# Refining a minibinder against FliW

The target is the flagellar assembly protein FliW from Geodermatophilus, possibly just one domain of it.

Target sequence: MATLPLLTMTEALPGFPDHRDYVLVTADGDGRLFWLQSMAPEGPRFIAVDPGTYFPDYAPVLPAAVCLDLELVDPAEARLYCLVTVPAEGPAAATANLRAPLVVNPANWRSAQVVLLDGSHPIRRPLRR

Starting binder sequence: SEEEILEKVSEELEEVMSEYKEDEDATFSDHYERAKRILKKFIKKYPELKRKIIGEFLAFAEEQKSEEDFELFLDLGREFLQ

Every structure and binding effect described here is a computational prediction, not a measurement.

## Round 1

Does swapping the binder's glutamate 19 to aspartate, glycine 55 to serine and alanine 59 to tyrosine damage the interface?

Result: Yes, predicted binding suffers, so the starting design remains the current lead. Before the swaps, Ala59 rests on target Leu4, Gly55 grazes target Leu4 and Leu6, and Glu19 has no lasting contact. The variant cannot be placed reliably on FliW, so the cause is unclear.

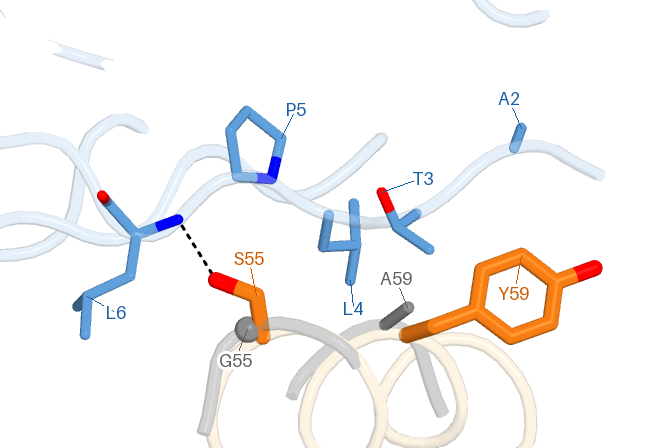
Alanine 59 to tyrosine and glycine 55 to serine near target Leu4 and Leu6, with old side chains gray, new ones orange and target residues blue. Here and below, any dashes link polar atoms that lie close in one sampled model; the description keeps to bonds found in a majority of the models.

## Round 2

Is swapping glycine 55 to serine and glutamate 62 to histidine a gain or a loss for the binder?

Result: Seemingly neither; the prediction is a wash, and neither swap is kept. Ser55 now meets target Pro5. His62 leans on target Thr26 but gives up glutamate's hydrogen bond to it and the contact with target Met1. These changes may offset one another.

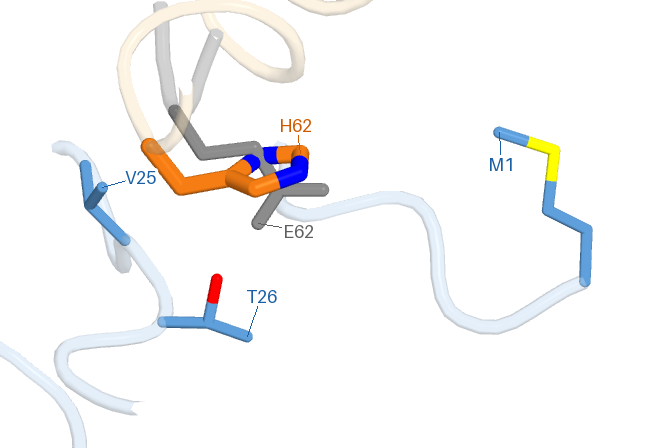
Glutamate 62 to histidine, with target Met1, Val25 and Thr26.

## Round 3

Is the binder predicted to hold more strongly after swapping glutamate 56 to isoleucine, alanine 59 to tyrosine and glutamine 64 to leucine?

Result: No, it appears comparable, and the current lead stays. Tyr59 lies against target Met1 and Thr3, whereas alanine meets target Leu4, so the ring relocates a contact. Position 56 only brushes FliW with either side chain, and position 64, in a loop, never engages it steadily.

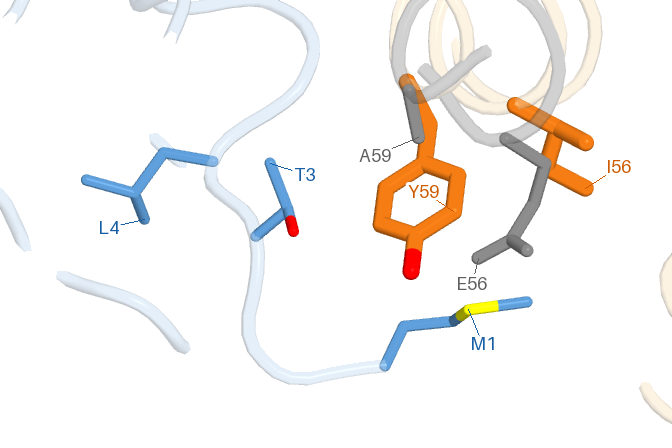
Alanine 59 to tyrosine and glutamate 56 to isoleucine, with target Met1, Thr3 and Leu4.

## Round 4

Put plainly, does swapping glycine 55 to serine, glutamate 62 to histidine and glycine 77 to alanine help or harm the binder?

Result: It helps predicted binding, and this variant becomes the current lead. Ser55 forms a hydrogen bond to the backbone of target Leu4, which glycine only grazes. His62 settles against target Leu4 and Val25, replacing glutamate's contacts with Met1 and Thr26.

Only Ala77 separates this variant from round 2, so it makes the difference here. Yet it just skims target Met39, as glycine does. Alanine favors helices more than glycine, so it may steady the binder's fourth helix.

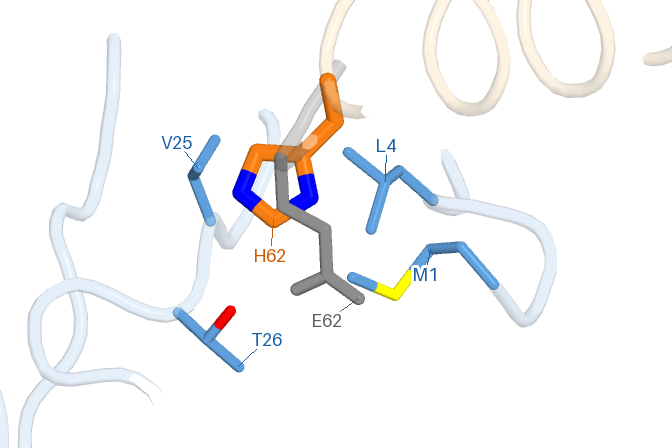
Glutamate 62 to histidine, with target Met1, Leu4, Val25 and Thr26.

## Round 5

What happens to complex formation on swapping the binder's alanine 59 to asparagine, glutamate 67 to tyrosine and phenylalanine 70 to tyrosine?

Result: It is predicted to be strongly disfavored, and the swaps are dropped. In the current lead, Ala59 touches target Thr3, Glu67 forms a salt bridge with target Arg45, and Phe70 covers target Val25. The variant has no dependable bound model, but losing a charge pair and adding a hydroxyl beside valine could both hurt.

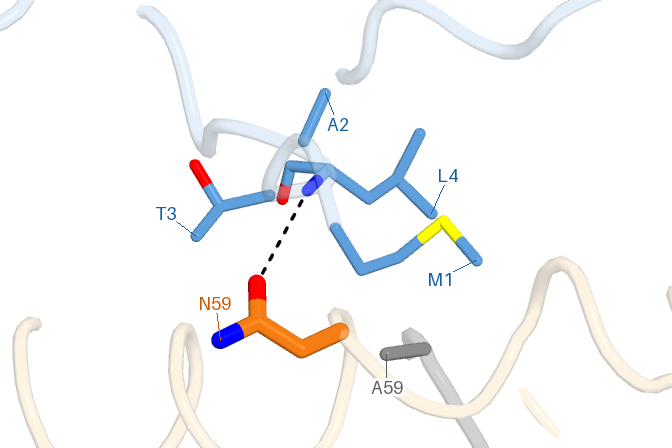
Alanine 59 to asparagine, with target Met1 through Leu4.

## Round 6

Is swapping the binder's glutamate 56 to phenylalanine and glutamate 67 to lysine expected to enhance or reduce affinity?

Result: It is expected to reduce it, so the current lead stands. Phe56 trades a hydrogen bond to target Thr3 for packing against target Met1 and Thr3. Lys67 loses the salt bridge to target Arg45 and finds no steady partner. The charge reversal is a plausible cause, though it is not tested alone.

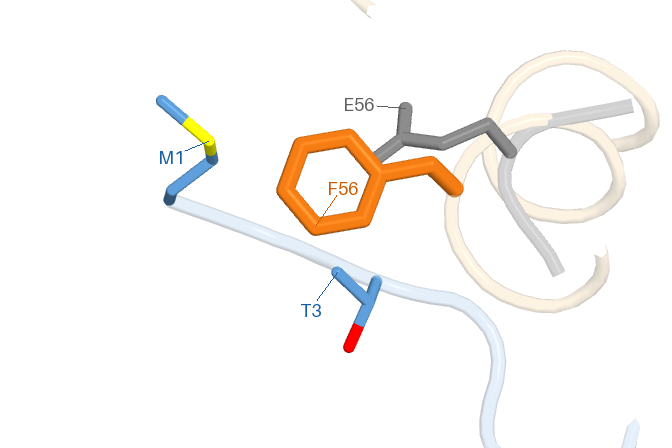
Glutamate 56 to phenylalanine, with target Met1 and Thr3.

## Round 7

Does swapping the binder's arginine 51 to valine and glutamate 56 to serine damage the interface?

Result: Yes, predicted binding suffers badly, and both swaps are discarded. Arg51 does several jobs on the target: it lies along Leu6, hydrogen-bonds to Thr8 and pairs with Asp21. No reliable complex emerges for the variant, but valine's short, nonpolar side chain could make neither polar link. Glu56's bond to target Thr3 may also go.

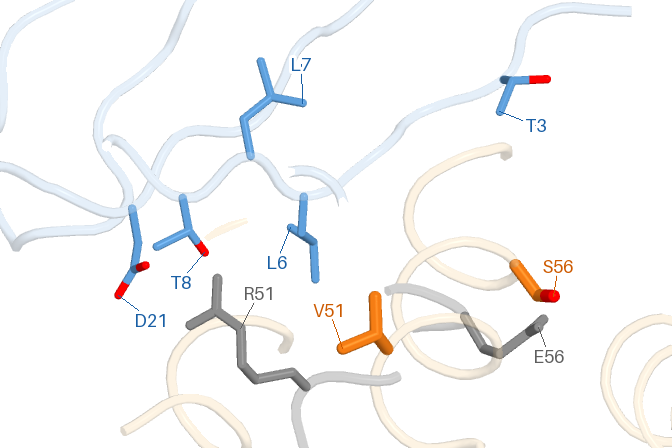
Arginine 51 to valine and glutamate 56 to serine, with target Thr3, Leu6, Thr8 and Asp21.

## Round 8

Is swapping leucine 74 to glutamine and arginine 78 to asparagine a gain or a loss for the binder?

Result: Seemingly a large loss in predicted binding, so neither is kept. Leu74 sits against target Gln37 and Met39, while Arg78 flanks that methionine and hydrogen-bonds to the target backbone at Ser38 and Ala40. The variant's placement is uncertain; glutamine may be too polar for the patch, and asparagine too short to reach the backbone.

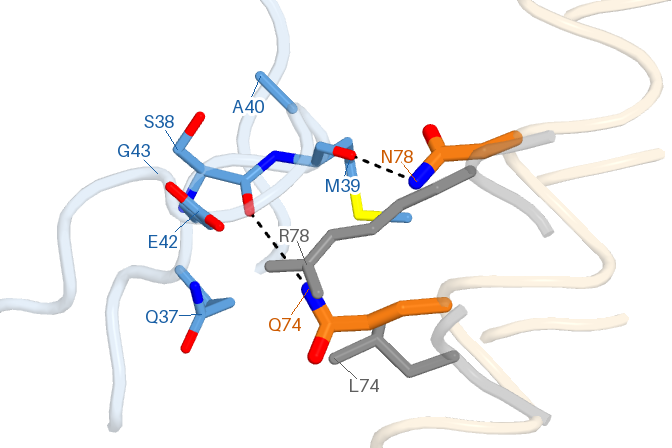
Leucine 74 to glutamine and arginine 78 to asparagine, with target Gln37 through Ala40.

## Round 9

Is the binder predicted to hold more strongly after swapping glutamate 56 to aspartate and leucine 81 to alanine?

Result: No, it is predicted to bind much more weakly, and the current lead stays. Leu81 spans target Leu6, Asp21 and Met39, and Glu56 bonds to target Thr3. Both replacements are shorter and may fall out of reach, though there is no trustworthy structure to confirm this.

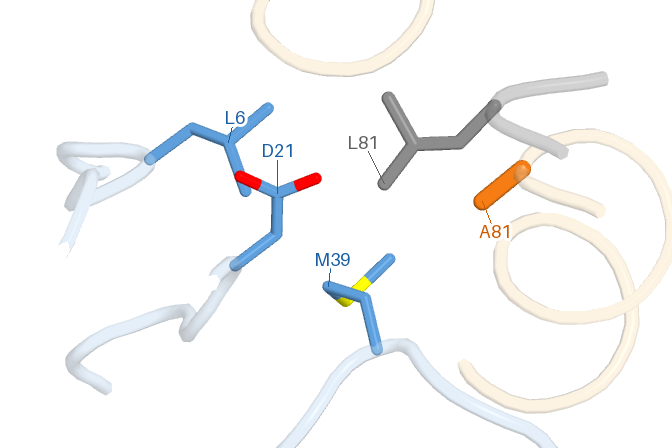
Leucine 81 to alanine, with target Leu6, Asp21 and Met39.

## Round 10

Does swapping serine 55 to leucine and glutamate 56 to glutamine help or harm the binder?

Result: It greatly harms predicted binding, and the pair is set aside. Leucine lacks serine's hydroxyl and may crowd the backbone of target Leu4, where Ser55 bonds. Glutamine could in principle keep Glu56's bond to target Thr3, but the complex is too uncertain to tell.

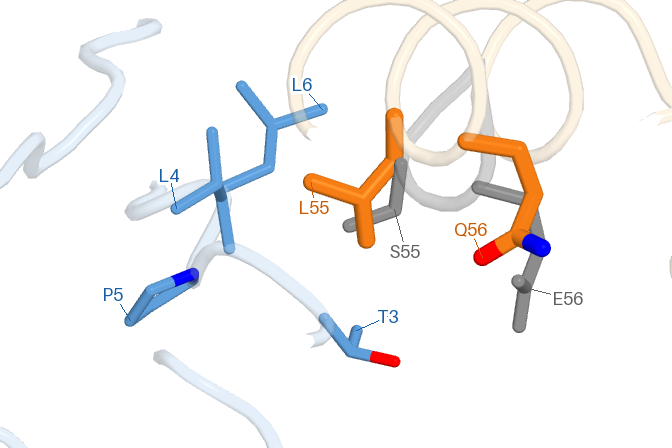
Serine 55 to leucine and glutamate 56 to glutamine, with target Thr3 through Leu6.

## Round 11

How does complex formation respond to swapping the binder's glutamate 56 to isoleucine and alanine 59 to tyrosine?

Result: It is predicted to be strongly favored, making this the current lead. Ile56 exchanges the hydrogen bond to target Thr3 for nonpolar contact with target Met1. Tyr59 stretches across target Ala2, Thr3 and Leu4, where alanine meets only Thr3. The binder's own Leu6 and Ser10 also close on target Met1, and Ser55 adds a backbone-to-backbone bond with target Leu4.

The same pair brings no gain in round 3, where it comes with Leu64 and without the round 4 swaps. Its value seems to depend on the surrounding sequence.

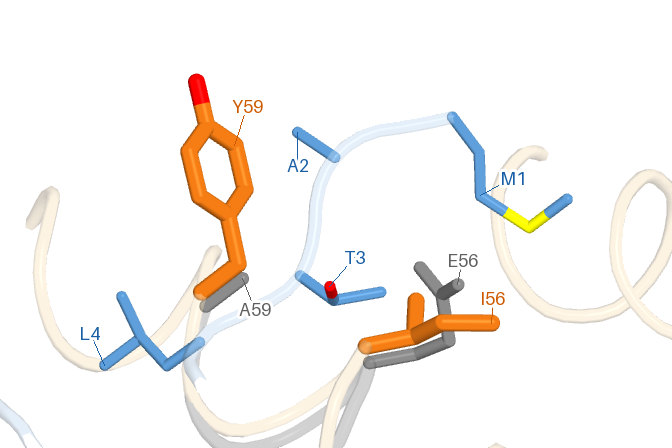
Alanine 59 to tyrosine and glutamate 56 to isoleucine, with target Met1 through Leu4.

## Round 12

Does swapping the binder's histidine 62 to tyrosine and glutamate 71 to tryptophan damage the interface?

Result: Yes, predicted binding suffers severely, and the swaps are dropped. Tyr62 keeps histidine's contacts with target Leu4, Val25 and Thr26. Trp71 lies against target Gln37 and Arg45 but forfeits the salt bridge to that arginine, while binder Tyr59 slips off target Leu4. Extra bulk may be a poor substitute for the charge pair, although either swap could be responsible.

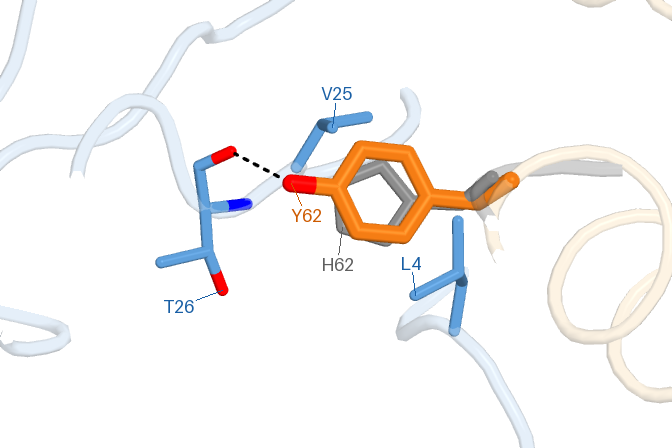
Histidine 62 to tyrosine, with target Leu4, Val25 and Thr26.

## Round 13

Is swapping lysine 21 to glycine, histidine 31 to tyrosine and glutamine 64 to leucine a gain or a loss for the binder?

Result: Seemingly a heavy loss in predicted binding, so the current lead holds. None of the original residues steadily touches FliW, and the variant finds no convincing placement, so contacts offer no explanation. Glycine might loosen the binder's first helix.

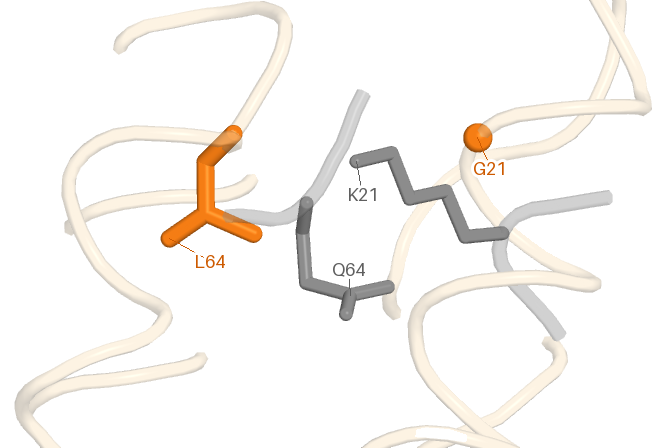
Lysine 21 to glycine and glutamine 64 to leucine, with no target residue near enough to draw.

## Round 14

Is the binder predicted to hold more strongly after swapping leucine 58 to valine, tyrosine 59 to valine and leucine 81 to alanine?

Result: No, modelled binding is far weaker, and nothing carries forward. Leu58 meets target Leu4 and Val23, Tyr59 covers target Ala2 through Leu4, and Leu81 reaches target Leu6, Asp21 and Met39. Shrinking all three probably leaves gaps, though the new arrangement is unresolved.

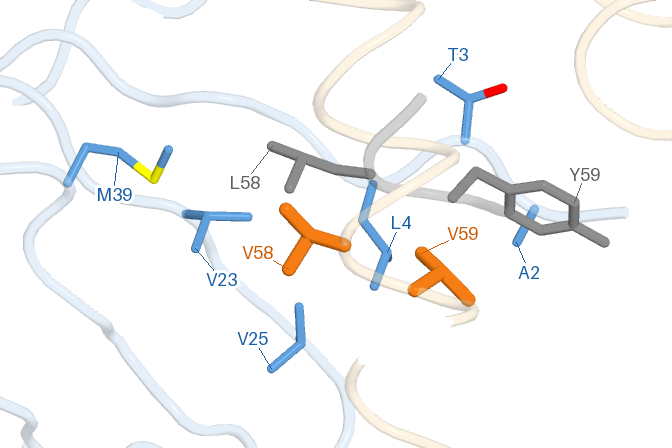
Leucine 58 to valine and tyrosine 59 to valine, with target Ala2 through Leu4, Val23, Val25 and Met39.

## Round 15

Does swapping glutamate 19 to aspartate and glutamine 64 to leucine help or harm the binder?

Result: It sharply harms predicted binding, and both are discarded. Neither original residue has a lasting target contact, and the variant yields no credible complex, leaving the loss unexplained. Aspartate, also present in round 1, suits helices less than glutamate and might unsettle the fold.

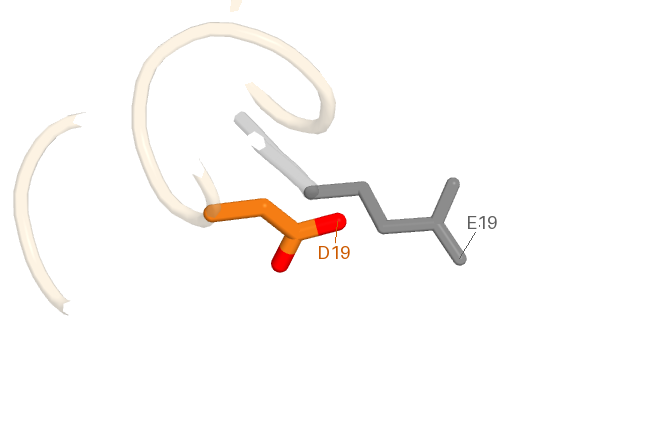
Glutamate 19 to aspartate, with no target residue close enough to show.

## Round 16

What happens to complex formation on swapping the binder's tyrosine 32 to arginine and phenylalanine 80 to valine?

Result: It is predicted to be favored, and this variant becomes the current lead. Neither position steadily contacts FliW before or after, and binder Leu81 even loses touch with target Leu6. The contacts do not explain the gain; an effect on how the binder's helices fit together is possible.

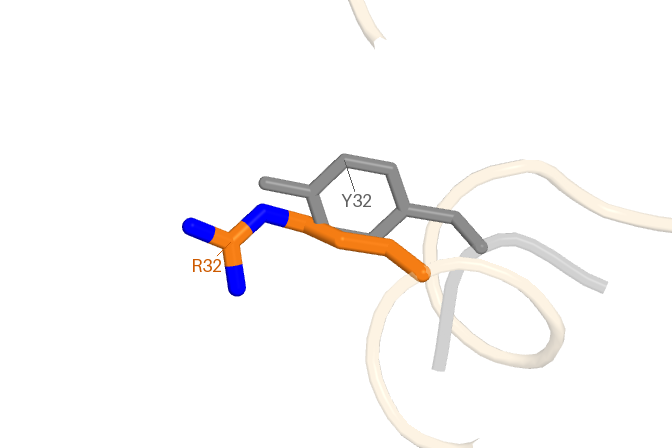
Tyrosine 32 to arginine, with no target residue within drawing range.

## Round 17

Is swapping the binder's serine 10 to glycine, serine 55 to glycine and glutamine 82 to asparagine expected to enhance or reduce affinity?

Result: It is expected to reduce it greatly, so the current lead stays. Gly10 only grazes target Met1, which also loses contact with binder Leu6. Gly55 keeps the backbone-to-backbone bond with target Leu4 and adds a bond to target Thr3, but serine's side-chain bond is gone. Asn82 loses a faint contact with target Pro41. A looser grip on FliW's N-terminus and more flexible helices may both contribute.

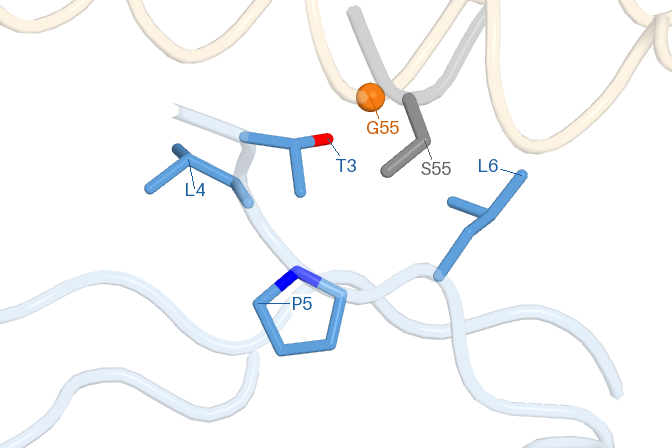
Serine 55 to glycine, with target Thr3 through Leu6.

## Round 18

Does swapping the binder's serine 55 to asparagine, leucine 58 to isoleucine and histidine 62 to tyrosine damage the interface?

Result: Yes, predicted binding suffers greatly, and none is kept. All three original residues converge on target Leu4, with Leu58 also against target Val23 and Met39, and His62 against target Val25. Larger or differently branched side chains may not fit this cluster, but no reliable complex shows which swap matters.

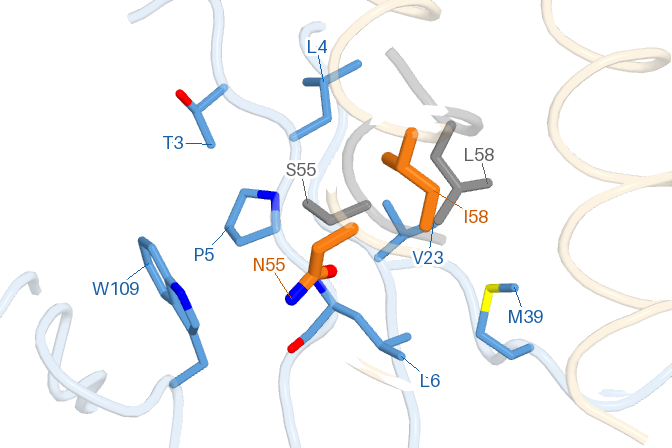
Serine 55 to asparagine and leucine 58 to isoleucine, with target Thr3 through Leu6, Val23 and Met39.

## What FliW wants from a binder

The best design comes from round 16 and also carries the swaps of rounds 4 and 11. It is predicted to bind far better than the start, with a confidently modelled interface.

Final binder sequence: SEEEILEKVSEELEEVMSEYKEDEDATFSDHRERAKRILKKFIKKYPELKRKIISIFLYFAHEQKSEEDFELFLDLAREVLQ

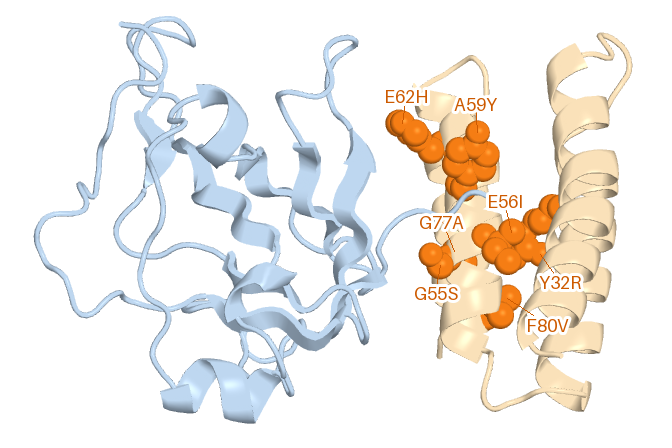
The whole final complex, with the target pale blue, the binder pale orange and side chains that differ from the start as orange spheres.

The predictions favor a binder whose third helix holds the target's N-terminal stretch. That means a small hydrogen-bonding serine at 55 beside target Leu4, a nonpolar isoleucine at 56 against target Met1, a broad tyrosine at 59, and histidine at 62 against target Leu4 and Val25.

They also favor a nonpolar center, where binder Ile54, Leu58, Phe70, Leu74 and Leu81 cover target Leu4, Leu6, Val23, Val25 and Met39. Charged side chains frame it: Arg51 reaches target Thr8 and Asp21, Glu67 and Glu71 pair with target Arg45, and Arg78 bonds to the target backbone from Ser38 to Ala40. With little or no target contact, Ala77 and the combination of Arg32 and Val80 are favored too.

Because the swaps come in groups, the warnings are inferences. The predictions disfavor designs that remove those charged anchors, shrink the central leucines, enlarge position 55, place tyrosine at 62 or introduce glycine into the helices.